# Nanobody design against a Burkholderia ABC transporter

The target is an ABC transporter from Burkholderia, possibly just one of its domains.

Target sequence: MPLAEHIDEVLGEREGHRAPRERFELELEDHLDPRSADQALRGVIDWGRYAGLLDYDDHTRTFGR

Starting nanobody, numbered sequentially along its chain: QVQLVESGGGSVQAGGSLRLSCAASGSISDYDVLAWFRQAPGKGREGVAVIIYIILYRDAVKGRFTISQDNAKNTLYLQMNSLKPEDTAMYYCAAQRLSDYYDSGGRIEEVVYWGQGTQVTVSS

Computed backbone of the complex, before any changes:
Amino acid sequence: MPLAEHIDEVLGEREGHRAPRERFELELEDHLDPRSADQALRGVIDWGRYAGLLDYDDHTRTFGR
Amino acid sequence: QVQLVESGGGSVQAGGSLRLSCAASGSISDYDVLAWFRQAPGKGREGVAVIIYIILYRDAVKGRFTISQDNAKNTLYLQMNSLKPEDTAMYYCAAQRLSDYYDSGGRIEEVVYWGQGTQVTVSS
């Protein structure tokens, strides 16, 4: 629940609607081991792209809209 | 293996509300991804809302639509308020286990379970 709204809120608050991947990795690692957090974010990236709901730049490692 | 069956679609005037349900034949708590997509005639399928550790919404529906799940009833919901004519579409629910996604090499389309869809029509 907390994480579910957090990425969306951070993107909505930032100029340009972008945020680096590391911003969210650290937050997940408070609750998950690093491998599980990485897998969760990879899933979020791929599903966000697949559903057309968010963007992710592999080069800059940055979430966007 | 899960079967997904949508219900709750129908015709409504603009400004109205509908709640879509997606009943699962098995335990939806076994799935890491639960989602609603929609497709209007002649258009591509687009995501509406996705639960995957976080909840993502299409910008056009934020503040109006709410995705939720009831694991005890094995049901995914989409509450749709303040409906607009542009929300007219066939709505589909989807589910995926991330283990299947990883085993496929990241090919989501190959391992997604889909429902058959429920029509939502919003008249002005």

All structures and binding outcomes here are computed predictions, not laboratory measurements.

## CDR2 and the surface it faces

Problem: What does I54F, in the binder's CDR2, do to the starting design?

Solution: Predicted affinity rises sharply, and this variant becomes the running best. I54 lies against target L3, A4, I7 and V44. Phenylalanine gives up A4, keeps the others and also reaches target F24, E27 and L28. The larger ring probably fills a mostly hydrophobic pocket that isoleucine leaves partly empty.

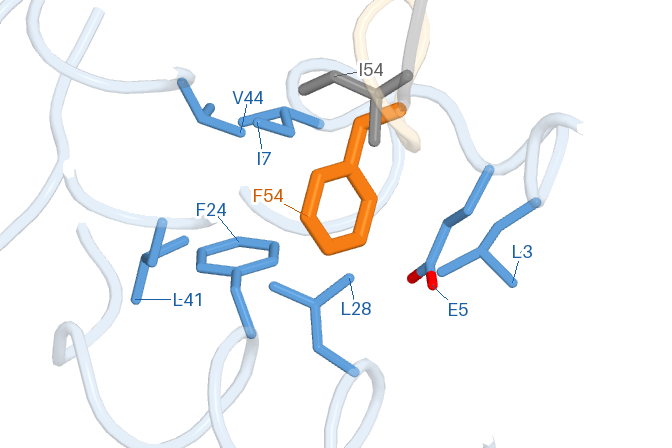
I54F, with the old side chain in gray, the new one in orange and target residues including L3, I7, F24, L28 and V44 in blue. Dashes in these pictures mark polar contacts in a single prediction; only those that persist from model to model count as bonds in the text.

Problem: How does Y53Q, next door in CDR2, fare?

Solution: The change is predicted to impair binding and is dropped. Y53 rests on target L28, L32 and A40 and forms a backbone hydrogen bond with target L3. Glutamine holds no stable contact, suggesting that a flexible polar side chain suits this nonpolar patch poorly.

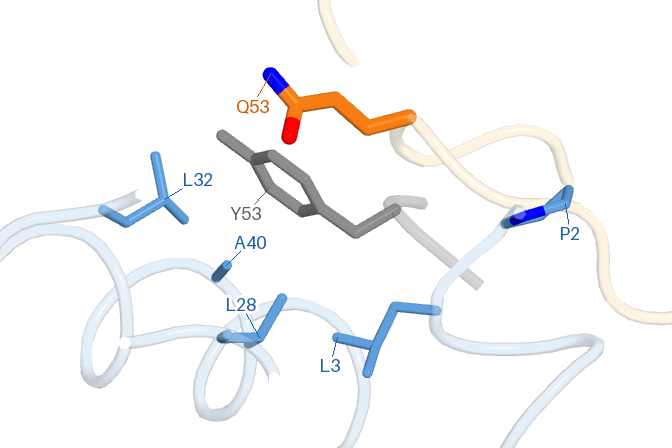
Y53Q beside target P2, L3, L28, L32 and A40.

## Target W47 and the N-terminal segment

Problem: What follows from Q96L in CDR3?

Solution: Predicted affinity falls, so Q96 stays. Glutamine both touches target W47 and hydrogen-bonds to it. Leucine still touches the ring but cannot make the bond, which may explain the loss. Binder Y101 also loses contact with target G43, and binder Y102 its hydrogen bond to the target A40 backbone.

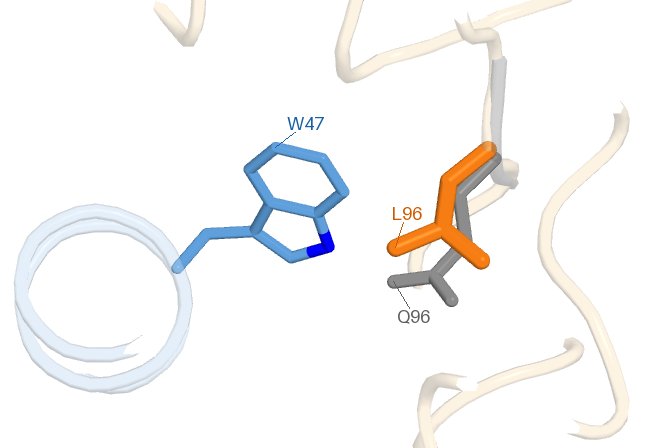
Q96L beside target W47.

Problem: What happens with V33L/Y57W, in CDR1 and CDR2?

Solution: The pair is computed to be unfavorable and is not kept. L33 meets target W47 as valine does, while W57 settles on target H6, which tyrosine only grazes. Elsewhere, binder V50 parts from target W47 and binder W114 from target Y50. The added bulk may shift the fit, but neither change is tested alone.

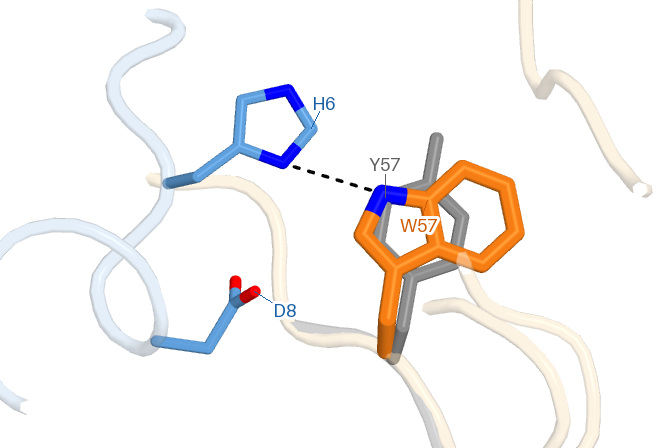
Y57W beside target H6 and D8.

Problem: How does I55W/I108Y, in CDR2 and CDR3, compare with the running best?

Solution: Predicted affinity falls, and both isoleucines stay. W55 keeps the backbone hydrogen bonds to target E5 and I7 and trades contact with target A4 for L3. I108 spans target D46, W47 and Y50, whereas tyrosine reaches only Y50. That thinner packing is a plausible cost, though this step cannot separate the changes.

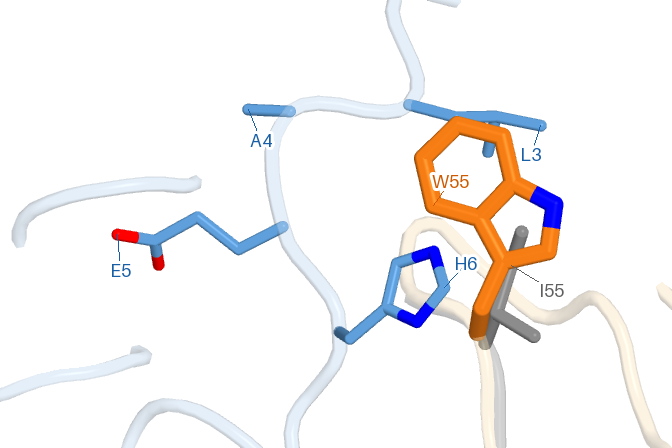
I55W beside target L3, A4, E5 and H6.

Problem: What is the effect of Y53F/L56I, both in CDR2?

Solution: The pair is predicted to improve binding and joins the running best. F53 loses target L32 but retains L28, A40 and the backbone bond with L3. I56 keeps leucine's contacts with target I7 and L53 and adds target L54. Its different branching may fit this hydrophobic patch more closely, although this step alone cannot assign the credit.

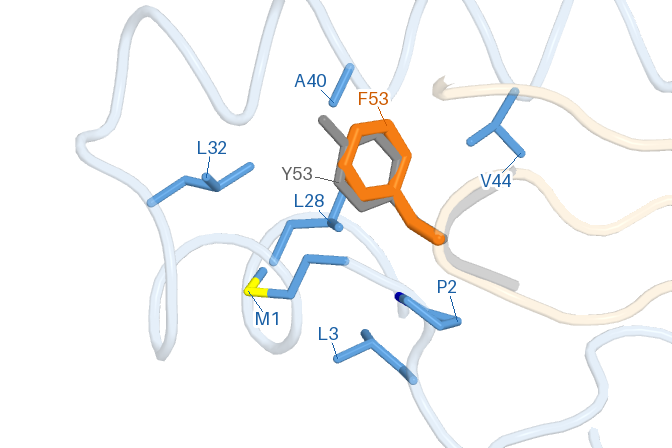
Y53F among target residues including L3, L28, L32 and A40.

Problem: What does F53W/Q96W, in CDR2 and CDR3, do?

Solution: Predicted affinity falls steeply, and the pair is discarded. The changes replace the phenyl ring against target L28 and A40 and the amide bonded to target W47. The variant cannot be placed reliably on the target, so its contacts are unknown, and crowding by either tryptophan is only a guess.

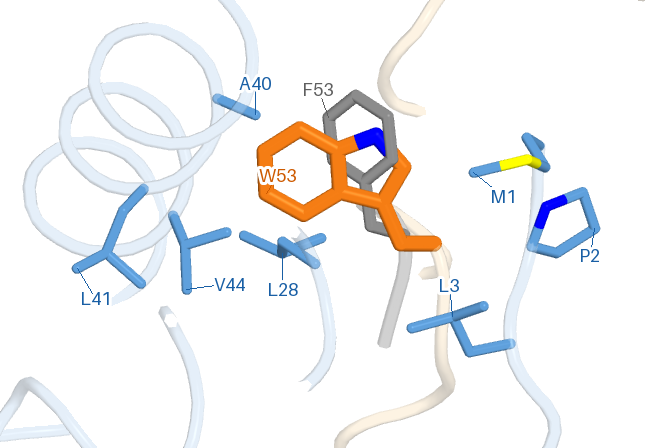
F53W laid onto the earlier design's pose, near target L3, L28, A40 and V44.

Problem: Where does Q96P in CDR3 lead?

Solution: It is computed to be unfavorable, and Q96 remains. Like leucine, proline touches target W47 without hydrogen-bonding to it, which again points to the value of that bond. The binder's framework also loosens, with F37 leaving target W47 and W114 leaving target Y50.

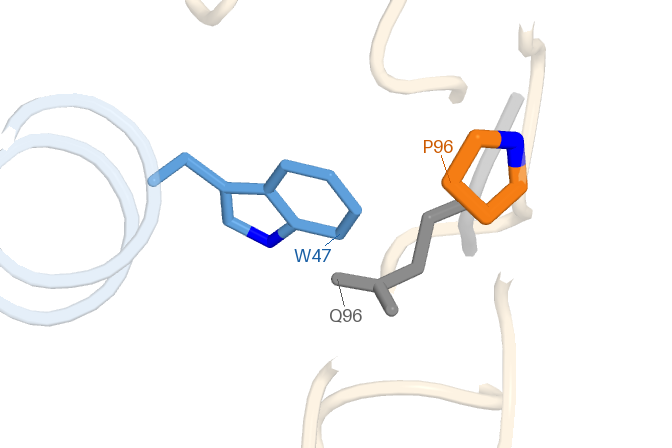
Q96P beside target W47.

Problem: How does V112I, further along CDR3, turn out?

Solution: Predicted affinity hardly moves, so the running best keeps V112. Isoleucine preserves the contact with target W47 and adds target Y50. Other contacts slip, including binder I108 with target D46 and binder Y101 with target G43, so gains and losses may cancel.

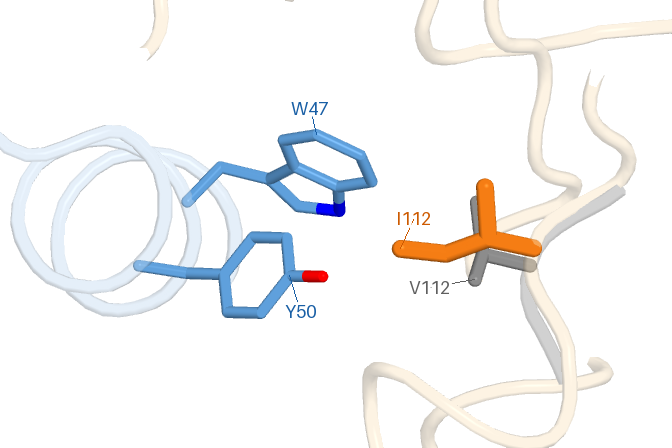
V112I beside target W47 and Y50.

Problem: What comes of Y57E in CDR2?

Solution: Predicted affinity rises, and E57 is carried forward. Glutamate keeps the hydrogen bond from its backbone to target D8 and leans on target H6 instead of D8. Yet it brings a negative charge near the acidic target D8 and E9, and binder K62 loses its salt bridge with D8. The contacts do not explain the gain.

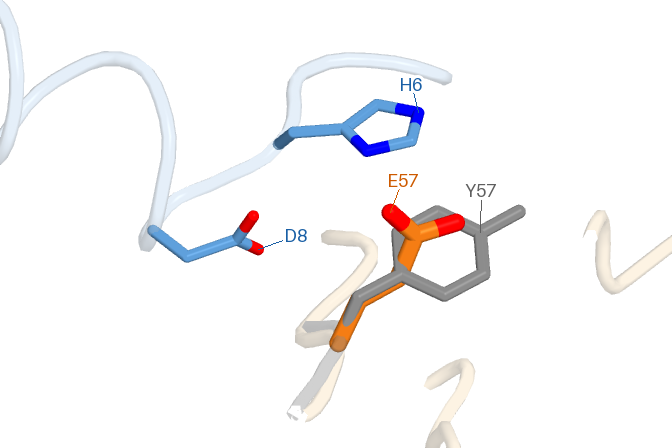
Y57E beside target H6 and D8.

## The target helix from Q39 to A51 and its neighbors

Problem: What does V33I do in CDR1?

Solution: The change is computed to be neutral and is not adopted. Valine and isoleucine both sit against target W47, and the extra carbon brings no new contact.

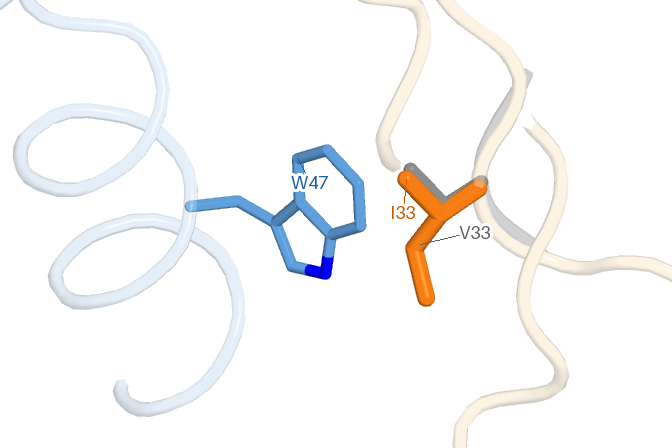
V33I beside target W47.

Problem: How does the design respond to F53K/I108V, in CDR2 and CDR3?

Solution: The pair is predicted to impair binding severely and is dropped. No dependable model of the complex emerges. Lysine would put a charge where F53 meets the nonpolar target M1, L28 and A40, and valine would shorten the side chain covering target D46, W47 and Y50. Either could contribute.

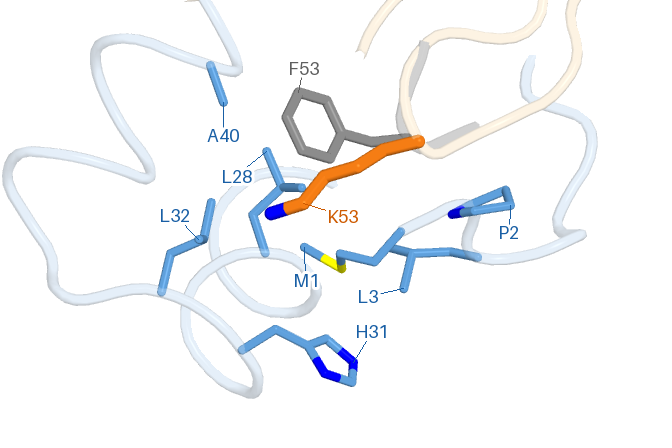
F53K laid onto the earlier design's pose, near target M1, L3, L28 and A40.

Problem: What about V33Y in CDR1?

Solution: Predicted affinity falls sharply, so V33 stays. Tyrosine still contacts target W47, but binder F37 no longer does. Since isoleucine is tolerated here, the much larger ring probably disturbs the way neighboring side chains gather around that tryptophan.

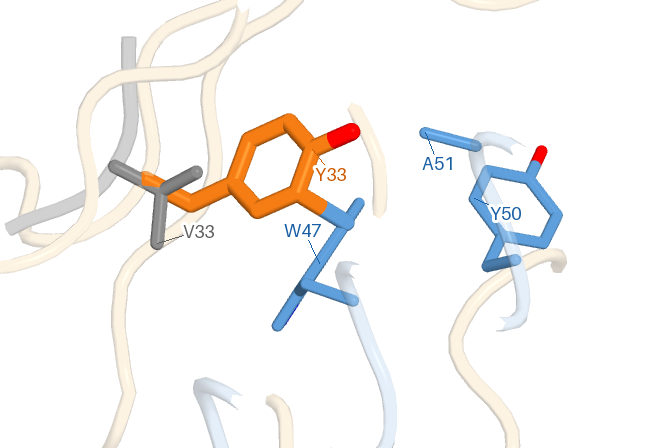
V33Y beside target W47, Y50 and A51.

Problem: What is the result of I52Y in CDR2?

Solution: It is computed to be strongly unfavorable and is set aside. Tyrosine meets target G43, V44 and W47, just as isoleucine does. Although binder K62 regains its salt bridge with target D8, hydrogen bonds vanish between binder F53 and target L3 and between binder Y102 and target A40. The ring may be too bulky against the helix, displacing nearby loops.

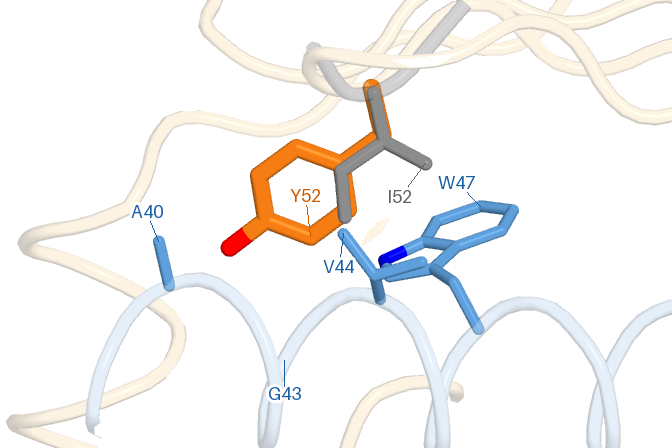
I52Y beside target A40, G43, V44 and W47.

Problem: What happens when F53Y restores the original residue in CDR2?

Solution: Predicted affinity is about the same, and F53 stays. Tyrosine exchanges target M1 for L32 while keeping L28, A40 and the backbone bond with L3. Either ring seems to serve, which suggests that L56I supplies the earlier gain from Y53F/L56I.

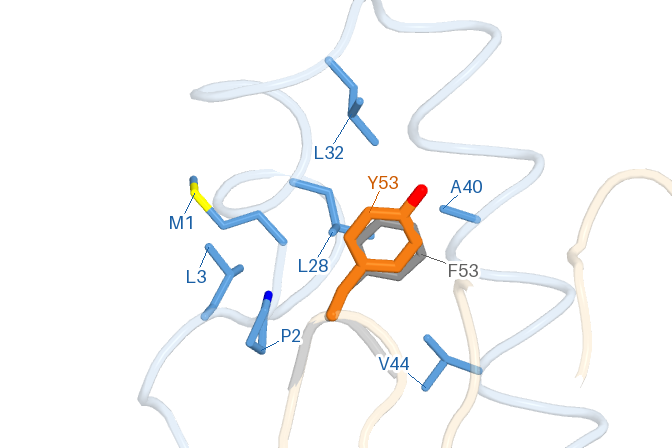
F53Y among target residues including M1, L3, L28, L32 and A40.

## The CDR2 and CDR3 contact patches

Problem: How does I56K in CDR2 fare?

Solution: Predicted affinity drops by a large margin, and I56 is retained. Lysine still touches target I7, L53 and L54, and adds a salt bridge with target D8 and a hydrogen bond to the target L53 backbone. However, binder E57 loses its backbone bond to D8, and binder D59 comes close to that acid. Placing a charge in a hydrophobic patch probably costs more than the new bonds return.

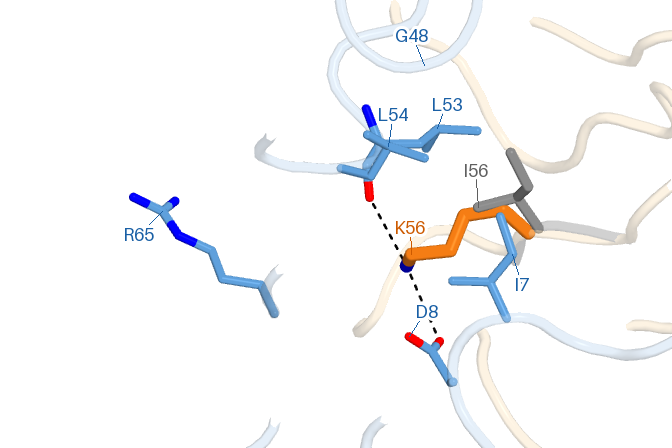
I56K among target residues including I7, D8, L53 and L54.

Problem: What follows from Y101I in CDR3?

Solution: Computed binding is essentially unchanged, and the running best keeps Y101. Tyrosine lies on target G43 and D46 and hydrogen-bonds to D46, whereas isoleucine only brushes target W47. Binder L98 picks up the G43 contact, which may partly compensate.

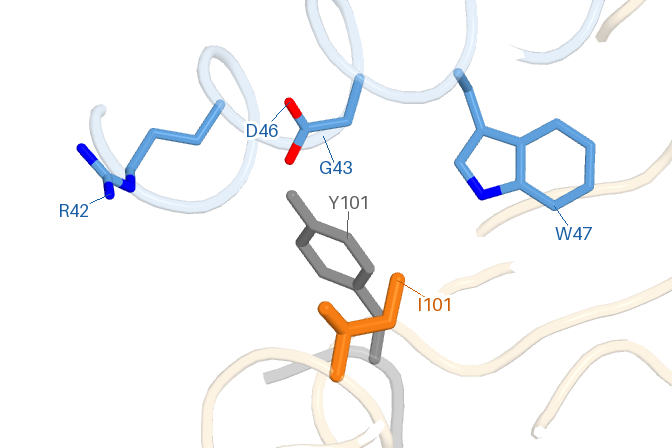
Y101I beside target R42, G43, D46 and W47.

Problem: What does F53I do in CDR2?

Solution: The change is predicted to impair binding and is not kept. Isoleucine touches target L3 and A40 but loses M1, L28 and the backbone bond with L3. Hydrophobicity alone seems insufficient here without the reach and shape of a six-membered ring.

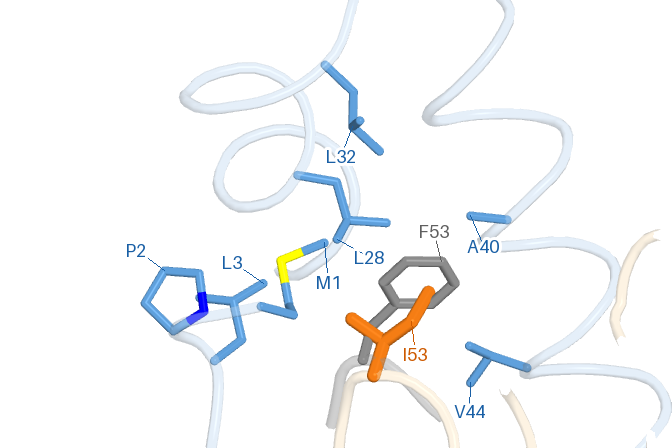
F53I among target residues including M1, L3, L28 and A40.

Problem: How does I51S/Y102Q, in CDR2 and CDR3, compare with the running best?

Solution: Predicted affinity stays about level, and the pair is not adopted. Binder residue 51 only skims target P2 in either form. Q102 stays against target Q39 and hydrogen-bonds to it, in place of tyrosine's bonds to the backbone of target Q39 and A40. One polar contact may stand in for another.

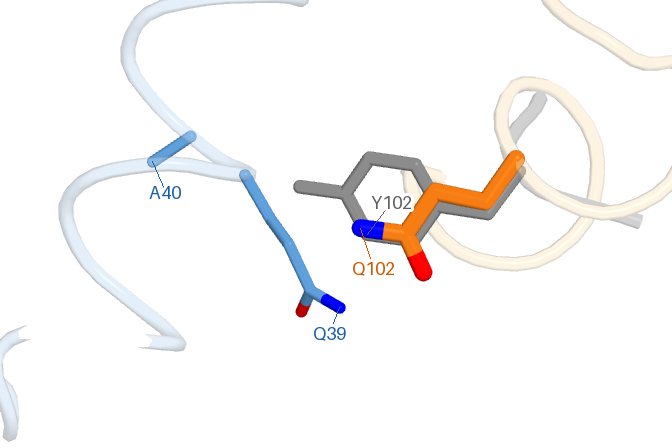
Y102Q beside target Q39 and A40.

## The whole interface

The best design overall carries Y53F/I54F/L56I/Y57E, all in CDR2. Its predicted affinity is far above that of the starting nanobody, and its interface is modelled with confidence.

Final sequence: QVQLVESGGGSVQAGGSLRLSCAASGSISDYDVLAWFRQAPGKGREGVAVIIFFIIERDAVKGRFTISQDNAKNTLYLQMNSLKPEDTAMYYCAAQRLSDYYDSGGRIEEVVYWGQGTQVTVSS

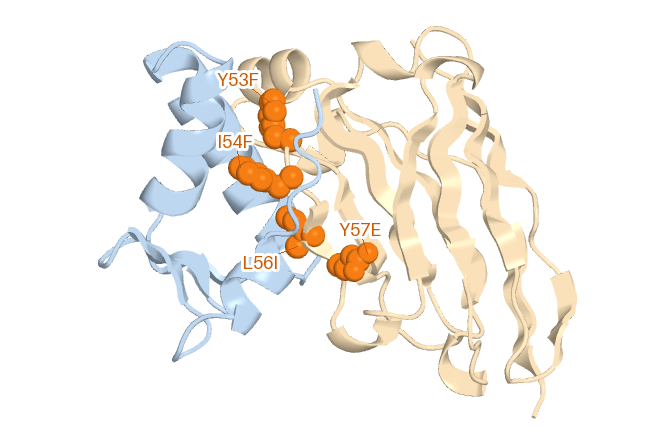
The final complex, with the target in pale blue, the binder in pale orange and the side chains of Y53F/I54F/L56I/Y57E as orange spheres.

The predictions favor a binder whose CDR2 pairs its backbone with target L3, E5 and I7 while fitting hydrophobic side chains into the adjacent surface. That means phenylalanine at binder position 54, reaching target F24 and L28, phenylalanine or tyrosine at 53, and isoleucine at 56 against target I7, L53 and L54. Glutamate is favored at binder position 57, for reasons the contacts leave unclear.

Target W47 is the other center of the interface. Around it, the predictions favor valine or isoleucine at binder position 33, isoleucine at 52 and a hydrogen-bonding glutamine at 96, with binder F37, I108 and W114 covering the patch formed by target W47 and Y50. Binder positions 51, 101, 102 and 112 tolerate the replacements tried.

The predictions argue against tyrosine at binder position 33 or 52, glutamine or isoleucine at 53, giving up the hydrogen bond at 96, and lysine at 56, even though it makes a salt bridge.